The starting design is a 65-residue helical minibinder that rests against a mostly helical face of a cyclic nucleotide-binding protein from Hyphomicrobiales.

Starting design: SVYLYMRDWTPEQQEAFIREAAEENGPQGAITAIQLLRRQIPGDDEIDRQILRVLNRLERELAAQ

Target: MLLKSEMDLLKSVPIFSGIEPSRLKLIAYTAEAVAYRPGQAICQRGQMGDAAFVLMEGEADVSIATSAGDYVVATLKRGDVVGEISILCDTPRTATVTARGSVTALRVRKDSFLQLLKQFPEISAQVMRGLAERLSRTNDELARARSAGPGAPGLQN

Predicted complex (target, then binder):
Amino acid sequence: MLLKSEMDLLKSVPIFSGIEPSRLKLIAYTAEAVAYRPGQAICQRGQMGDAAFVLMEGEADVSIATSAGDYVVATLKRGDVVGEISILCDTPRTATVTARGSVTALRVRKDSFLQLLKQFPEISAQVMRGLAERLSRTNDELARARSAGPGAPGLQN
Amino acid sequence: SVYLYMRDWTPEQQEAFIREAAEENGPQGAITAIQLLRRQIPGDDEIDRQILRVLNRLERELAAQ
């Protein structure tokens, strides 16, 4: 079936998972697969973005720059979204995202994505719900780390 | 990416794809799909221009509904 691989990927993304398949197809229509070589930047901190990406295959490292050097703060995998905040907020990329090995990502243009949000409020509602759920999980994880005390790994960094 | 498939399709297949989108999403959803696809089409060769003619005609038909 045309678009089956893209649809299966998009259904697995938490911020898209509540969107009806017919509407999800509209997102898939705008998307294109892009390949990245090991070490290649998918997003560069400080640059304005014109797209968001959904990782299809491979892994990518999210890093921030500090006076002591670059630090990897997260690793992204299939189903993770890159760059959506910068296109929603119209702000520069907040981190650099680098392909760890070979990566394939589904690229969604900013102008196409924003048009869908404006024209179909139910898509906007589902995206907002997905982001709220992610914030809630992050808050819960932070609360558990604080109650576990100074020895908790991961959240001491 | 759908645009690249459309370059290998006949005009009738291109039209059928858009009419399927209208069945699934209503006329406005199909118009949206046309608009999204048009952004991906450079218009540099005769195949591109043929696809755009199909999309433009279908958009007018759907808007008249």

The binder's Val2, Tyr5, Trp9 and Phe17 gather around target Leu2 and Leu3, while its Val2, Phe17, Ala21 and Ala33 surround target Tyr29. On the binder's second helix, Glu24 forms a salt bridge with target Lys25, and Asn25 hydrogen-bonds to target Ser22 and Arg23. The third helix lies along the target's stretch from Asp111 to Phe120. All structures and changes in binding described here come from computation, not experiment.

What happens when the starting design takes Asn25→Phe, Ala33→Leu and Arg39→Lys?

Binding is predicted to strengthen greatly, and this candidate becomes the working design. Phe25 gives up asparagine's hydrogen bonds but spreads across target Ser22, Lys25, Leu26 and Tyr29. Leu33 reaches target Leu26 as well as Tyr29, and Lys39 trades arginine's hydrogen bonds for a salt bridge with target Asp111. Burying more nonpolar surface probably contributes, though no mutation can be credited alone.

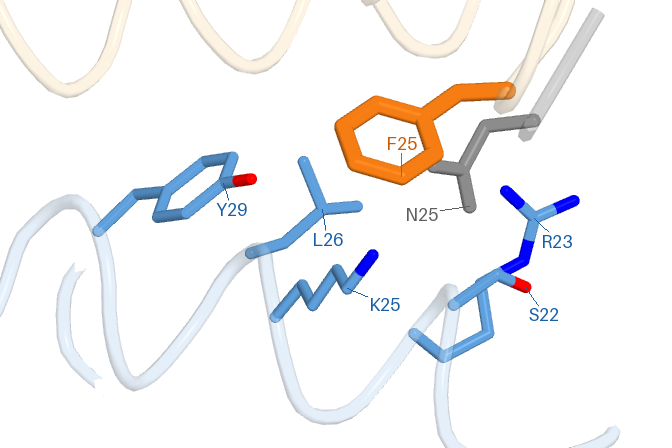
Asn25→Phe is shown near target Ser22, Leu26 and Tyr29, with the old side chain gray, the new one orange and target residues blue. In every panel, a dashed line is a polar contact in that particular model; a bond that most other predictions lack is treated as absent in the text.

How do Thr32→Tyr and Gln40→Asn, both on the third helix, fare?

They are expected to hurt badly. Tyr32 bonds to the backbone of target Ser112 and Leu116 but abandons threonine's contacts with Gln119 and Phe120. The shorter Asn40 keeps a bond to target Thr30 and loses Glu32. The binder's Gln35 and Leu36 also shed contacts, suggesting that the bulky ring disturbs how the helix sits.

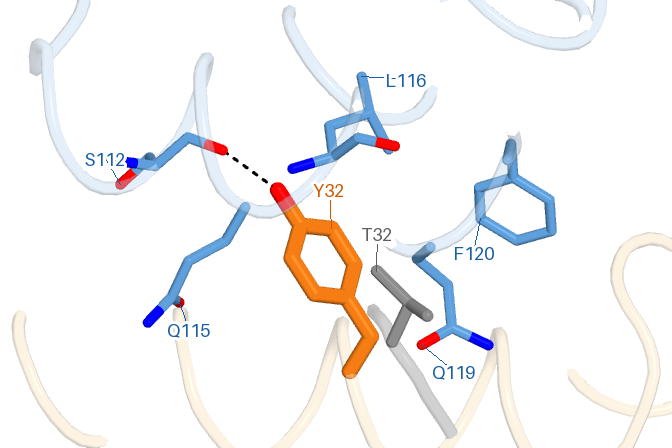
Thr32→Tyr is shown with target Ser112, Leu116, Gln119 and Phe120.

What about Tyr5→Met with Lys39→Asp?

This pair is predicted to weaken binding sharply, and the binder cannot be placed reliably. Tyr5 had covered target Leu2 and Leu3, and Lys39 had paired with target Asp111. An aspartate facing that aspartate would plausibly be repelled.

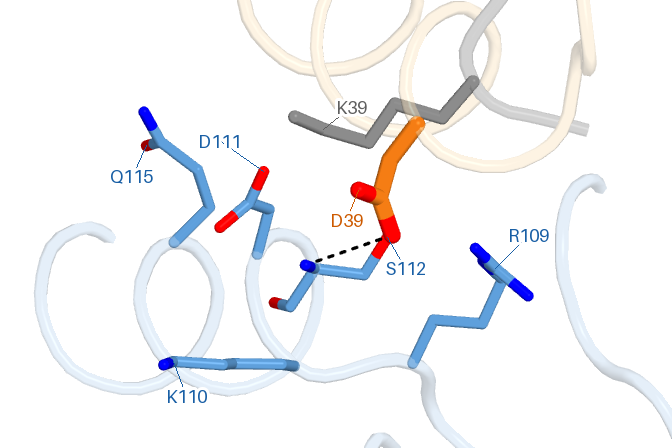
Lys39→Asp appears beside target Asp111, Ser112 and Gln115.

What is the effect of Ser1→Val and Leu37→Val?

Predicted binding stays about the same, so neither is kept. At the chain's tip, Val1 adds packing on target Glu6 and backbone bonds to Ala28 and Tyr29. The smaller Val37 loses leucine's contact with target Thr30. Gains and losses may simply cancel.

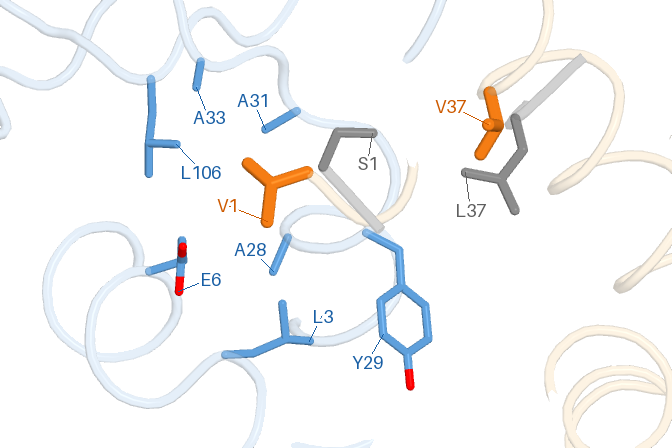
Ser1→Val and Leu37→Val are drawn with target Glu6, Ala28, Tyr29 and Ala31.

Suppose the first helix takes Tyr5→Lys and Asp8→Ser?

That is expected to hurt. Lys5 touches target Leu2 but no longer Leu3, and position 8 makes no lasting contact in either form. A flexible, charged side chain is probably a poorer cover for leucines than a ring.

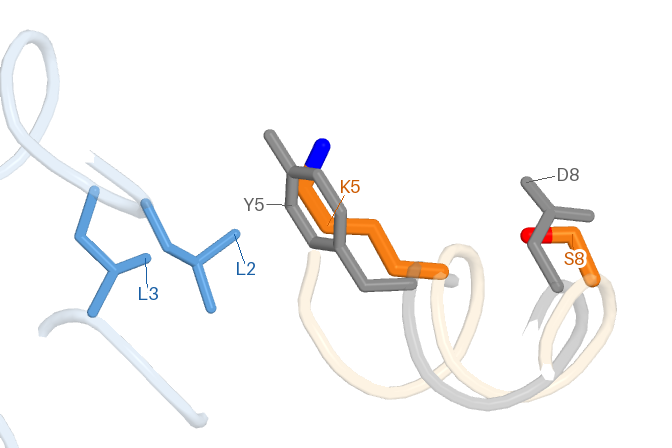
Tyr5→Lys and Asp8→Ser are shown with target Leu2 and Leu3.

Where do Phe25→Leu and Gln35→His lead?

The candidate is predicted to weaken binding. Leu25 retains only target Ser22, letting go of Lys25, Leu26 and Tyr29. His35 merely grazes target Gln115, to which glutamine had hydrogen-bonded. Both replacements seem to lack the reach of the originals.

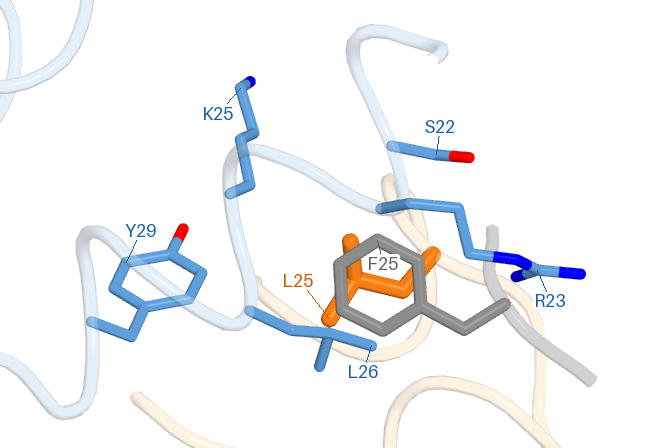
Phe25→Leu is shown among target Ser22, Lys25, Leu26 and Tyr29.

How does a candidate with Phe25→Tyr and Leu36→Ile compare?

These mutations are expected to help, and both enter the working design. Tyr25 hydrogen-bonds to the backbone of target Ser22 and keeps Leu26, exchanging Lys25 and Tyr29 for Phe120. Nearby, binder Glu24 gains a bond to target Ser22, although binder Thr32 loses its bond to Gln119. Ile36 touches the same target residues as leucine did. Tyrosine's combination of ring packing and hydrogen bonding is thus the more visible explanation, but isoleucine's shape may also count.

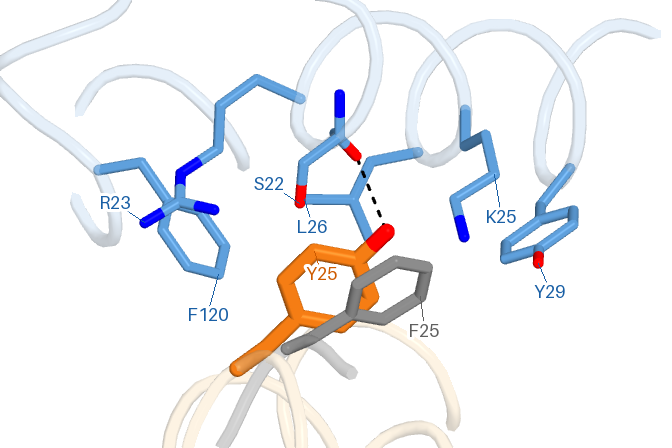
Phe25→Tyr is drawn with target Ser22, Leu26 and Phe120.

What follows from Tyr25→Ile and Leu33→Phe?

Much weaker binding is predicted. Ile25 picks up target Tyr29 and Arg23 but loses Phe120 and the Ser22 hydrogen bond. Phe33, like leucine, lies against target Tyr29, so its extra bulk finds no new partner. The gains apparently cannot replace what tyrosine supplied.

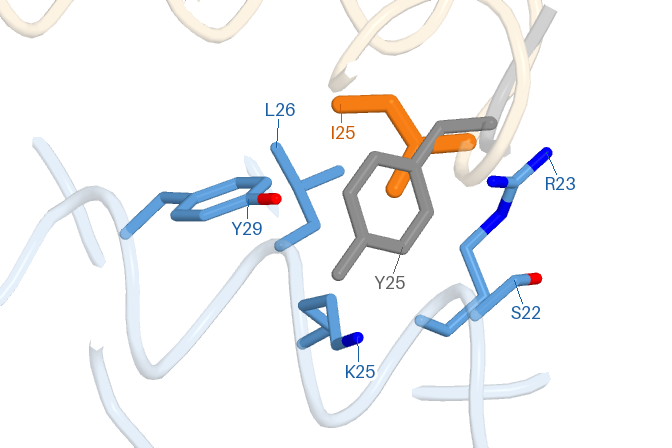
Tyr25→Ile is shown near target Ser22, Leu26 and Tyr29, with the old binder laid onto the new pose.

And Glu24→Arg together with Leu33→Ala?

They are expected to hurt severely, leaving no dependable model of the complex. Arginine puts a positive charge where Glu24 had paired with target Lys25, and alanine offers target Tyr29 less surface than leucine. Either could be responsible.

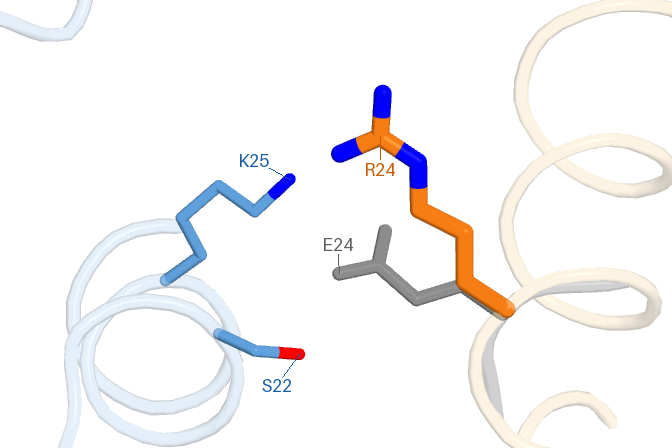
Glu24→Arg is shown near target Ser22 and Lys25, with the variant laid onto the earlier design's pose.

What do Tyr25→Met and Leu33→Val do?

They are predicted to weaken binding greatly. Met25 lies on target Leu26 and Tyr29, without Ser22 or Phe120, and Val33 touches target Leu26 in place of Tyr29. Being hydrophobic seems insufficient here without a matching shape.

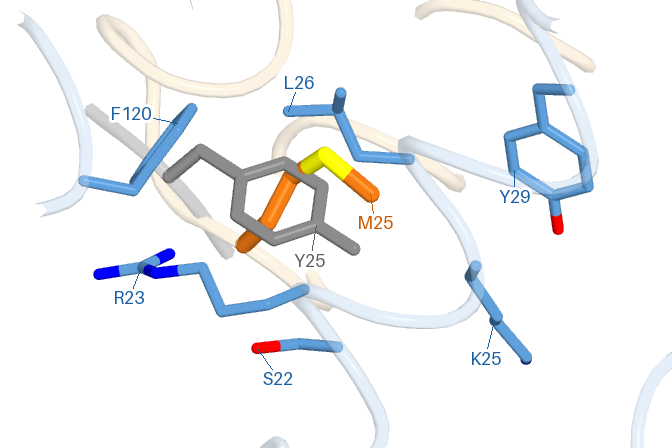
Tyr25→Met appears with target Ser22, Leu26, Tyr29 and Phe120.

How do Val2→Leu, Leu33→Val and Ile36→Leu perform together?

The trio is expected to hurt a great deal. All three positions keep their packing partners, but the backbone bonds from binder positions 1 and 2 to target Ala31 and Tyr29 vanish. A loosened chain tip may contribute, though the contacts hardly explain so large a drop.

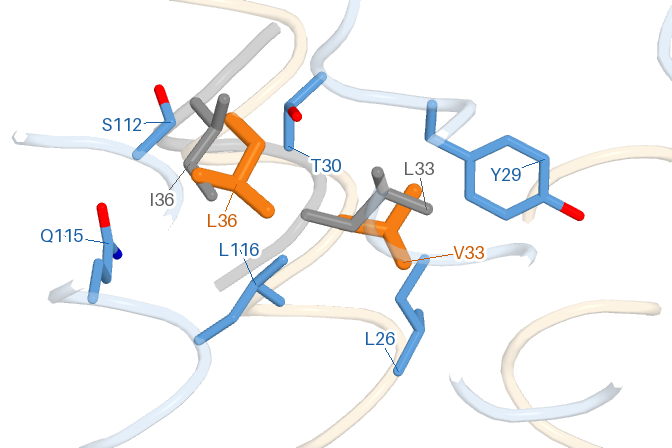
Ile36→Leu and Leu33→Val are drawn with target Tyr29, Thr30, Ser112 and Leu116.

What if Ile36→Leu comes with Thr32→Asp?

Binding is predicted to weaken drastically, and no trustworthy pose emerges. Leu36 was tolerated in earlier working designs, so suspicion falls on Asp32. Threonine had packed against target Gln115 and Gln119, where a charge may be costly to bury.

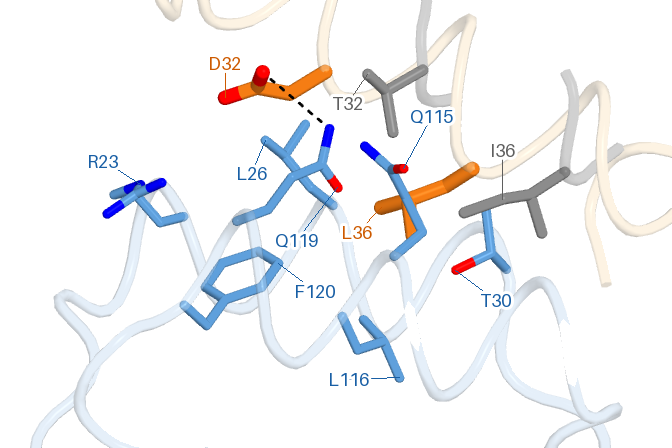
Ile36→Leu and Thr32→Asp are shown with target Gln115, Leu116, Gln119 and Phe120.

And if Ile36→Leu comes with Gly29→Asp?

This too is expected to hurt greatly, with the binder's position left uncertain. Gly29, on the third helix, just brushes target Gln119 and Phe120. There may be little room for a charged side chain, although its effect is not separated from that of Leu36.

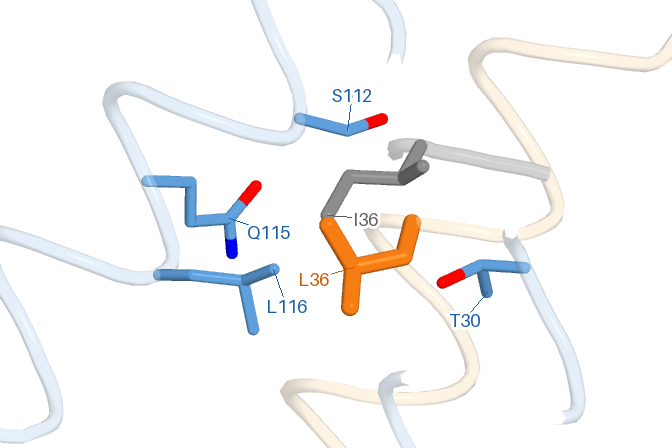
Ile36→Leu appears beside target Thr30, Ser112, Gln115 and Leu116.

What comes of Val2→Tyr, Tyr5→Val and Glu24→His?

Predicted binding is far weaker, and the binder shifts on the target. These positions had held target Tyr29, Leu2, Leu3, Ser22 and Lys25. Now Tyr2 meets target Leu131, Val5 skims Leu88 and His24 rests on Arg129. Altering several anchors together probably undermines the original fit.

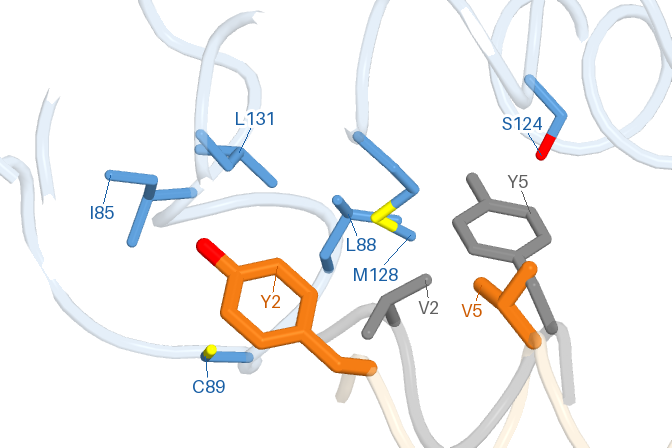
Val2→Tyr and Tyr5→Val are shown near target Leu88, Met128 and Leu131, with the old binder laid onto the new pose.

How does the working design respond to Ser1→Tyr, Thr32→Gln and Leu33→Phe?

These are expected to hurt heavily, and the complex has no convincing arrangement. Each enlarges a residue already touching the target: Ser1 at Ala31 and Glu32, Thr32 at Gln115 and Gln119, and Leu33 at Tyr29. Crowding is a reasonable guess.

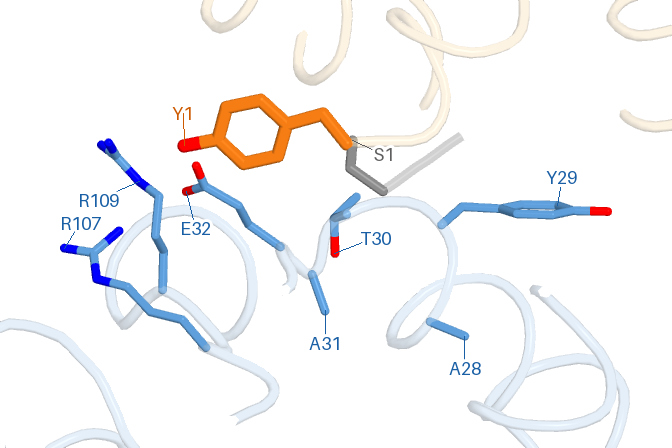
Ser1→Tyr is drawn with target Tyr29, Ala31 and Glu32.

What about Ser1→Tyr alongside Val2→Tyr and Gln35→Leu?

The combination is predicted to weaken binding substantially. Tyr1 bonds to target Glu32 and Tyr2 reaches target Leu3, but their backbone bonds to Ala31 and Tyr29 disappear. Leu35 cannot make glutamine's bond to target Gln115. The added aromatic surface seems a poor trade for those hydrogen bonds.

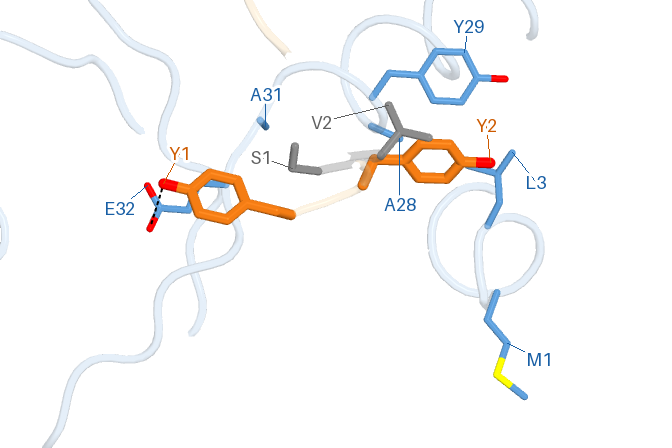
Ser1→Tyr and Val2→Tyr are shown with target Leu3, Tyr29, Ala31 and Glu32.

What results from Phe17→Leu, Tyr25→His and Leu33→Gln?

They are expected to hurt badly, and no reliable pose is found. Phe17 and Leu33 had both pressed on target Tyr29, and now one shrinks while the other turns polar. Histidine may also be too short to span target Ser22 and Phe120 as tyrosine did.

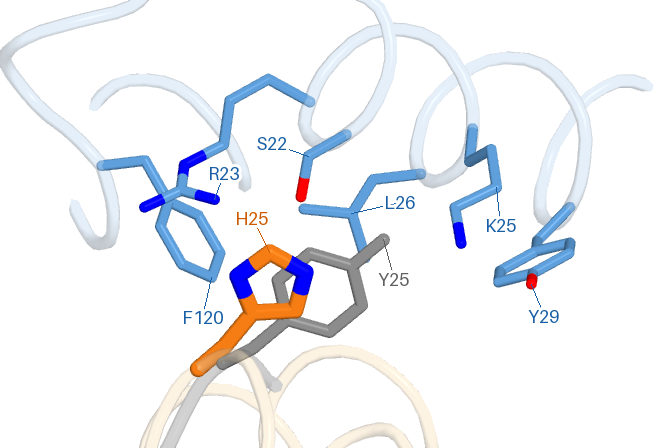
Tyr25→His is shown near target Ser22, Leu26 and Phe120, with the variant laid onto the earlier design's pose.

How do Phe17→Ile, Tyr25→Leu and Lys39→Leu fare?

Binding is predicted to weaken steeply. Ile17 keeps target Tyr29 and adds Leu2, but Leu25 loses target Phe120 and the Ser22 bond. Leu39 sits against target Asp111 with neither lysine's salt bridge nor its bond to Gln115. The lost polar pairings probably outweigh the new packing.

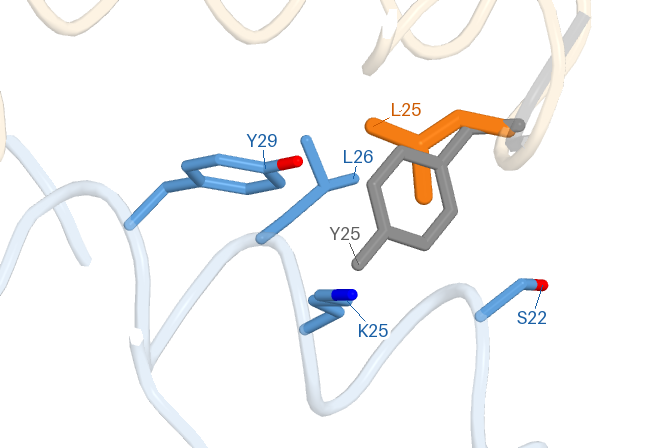
Tyr25→Leu is shown near target Ser22, Leu26 and Tyr29, with the old binder laid onto the new pose.

The best design overall carries Asn25→Tyr, Ala33→Leu, Leu36→Ile and Arg39→Lys. It is predicted to bind far more strongly than the start, with a confidently modelled interface.

Final design: SVYLYMRDWTPEQQEAFIREAAEEYGPQGAITLIQILRKQIPGDDEIDRQILRVLNRLERELAAQ

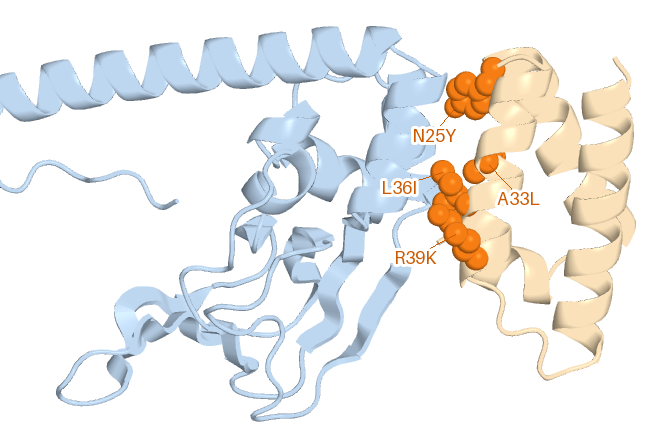
The whole final complex is shown with the target pale blue, the binder pale orange and side chains that differ from the start as orange spheres.

For this target, the predictions favor a closely fitted nonpolar center edged by polar partners, though every preference is inferred from mutations made in groups. At the center, they favor a large ring at binder position 25, preferably tyrosine, to cover target Leu26 and Phe120 while bonding to Ser22. Leu33 and Phe17 suit target Tyr29, Ile36 suits target Thr30 and Leu116, and Tyr5 covers target Leu2 and Leu3.

Around the edge, they favor Glu24 opposite target Lys25, Lys39 opposite target Asp111, and glutamines at 35 and 40 to bond with target Gln115 and Thr30. Small residues at binder positions 1 and 2 preserve the backbone pairing. The binder changes they disfavor are reversed charges at 24 or 39, aspartate at 29 or 32, large side chains at 1, 2 or 32, aliphatic residues or histidine at 25, and smaller, bulkier or polar replacements for Leu33.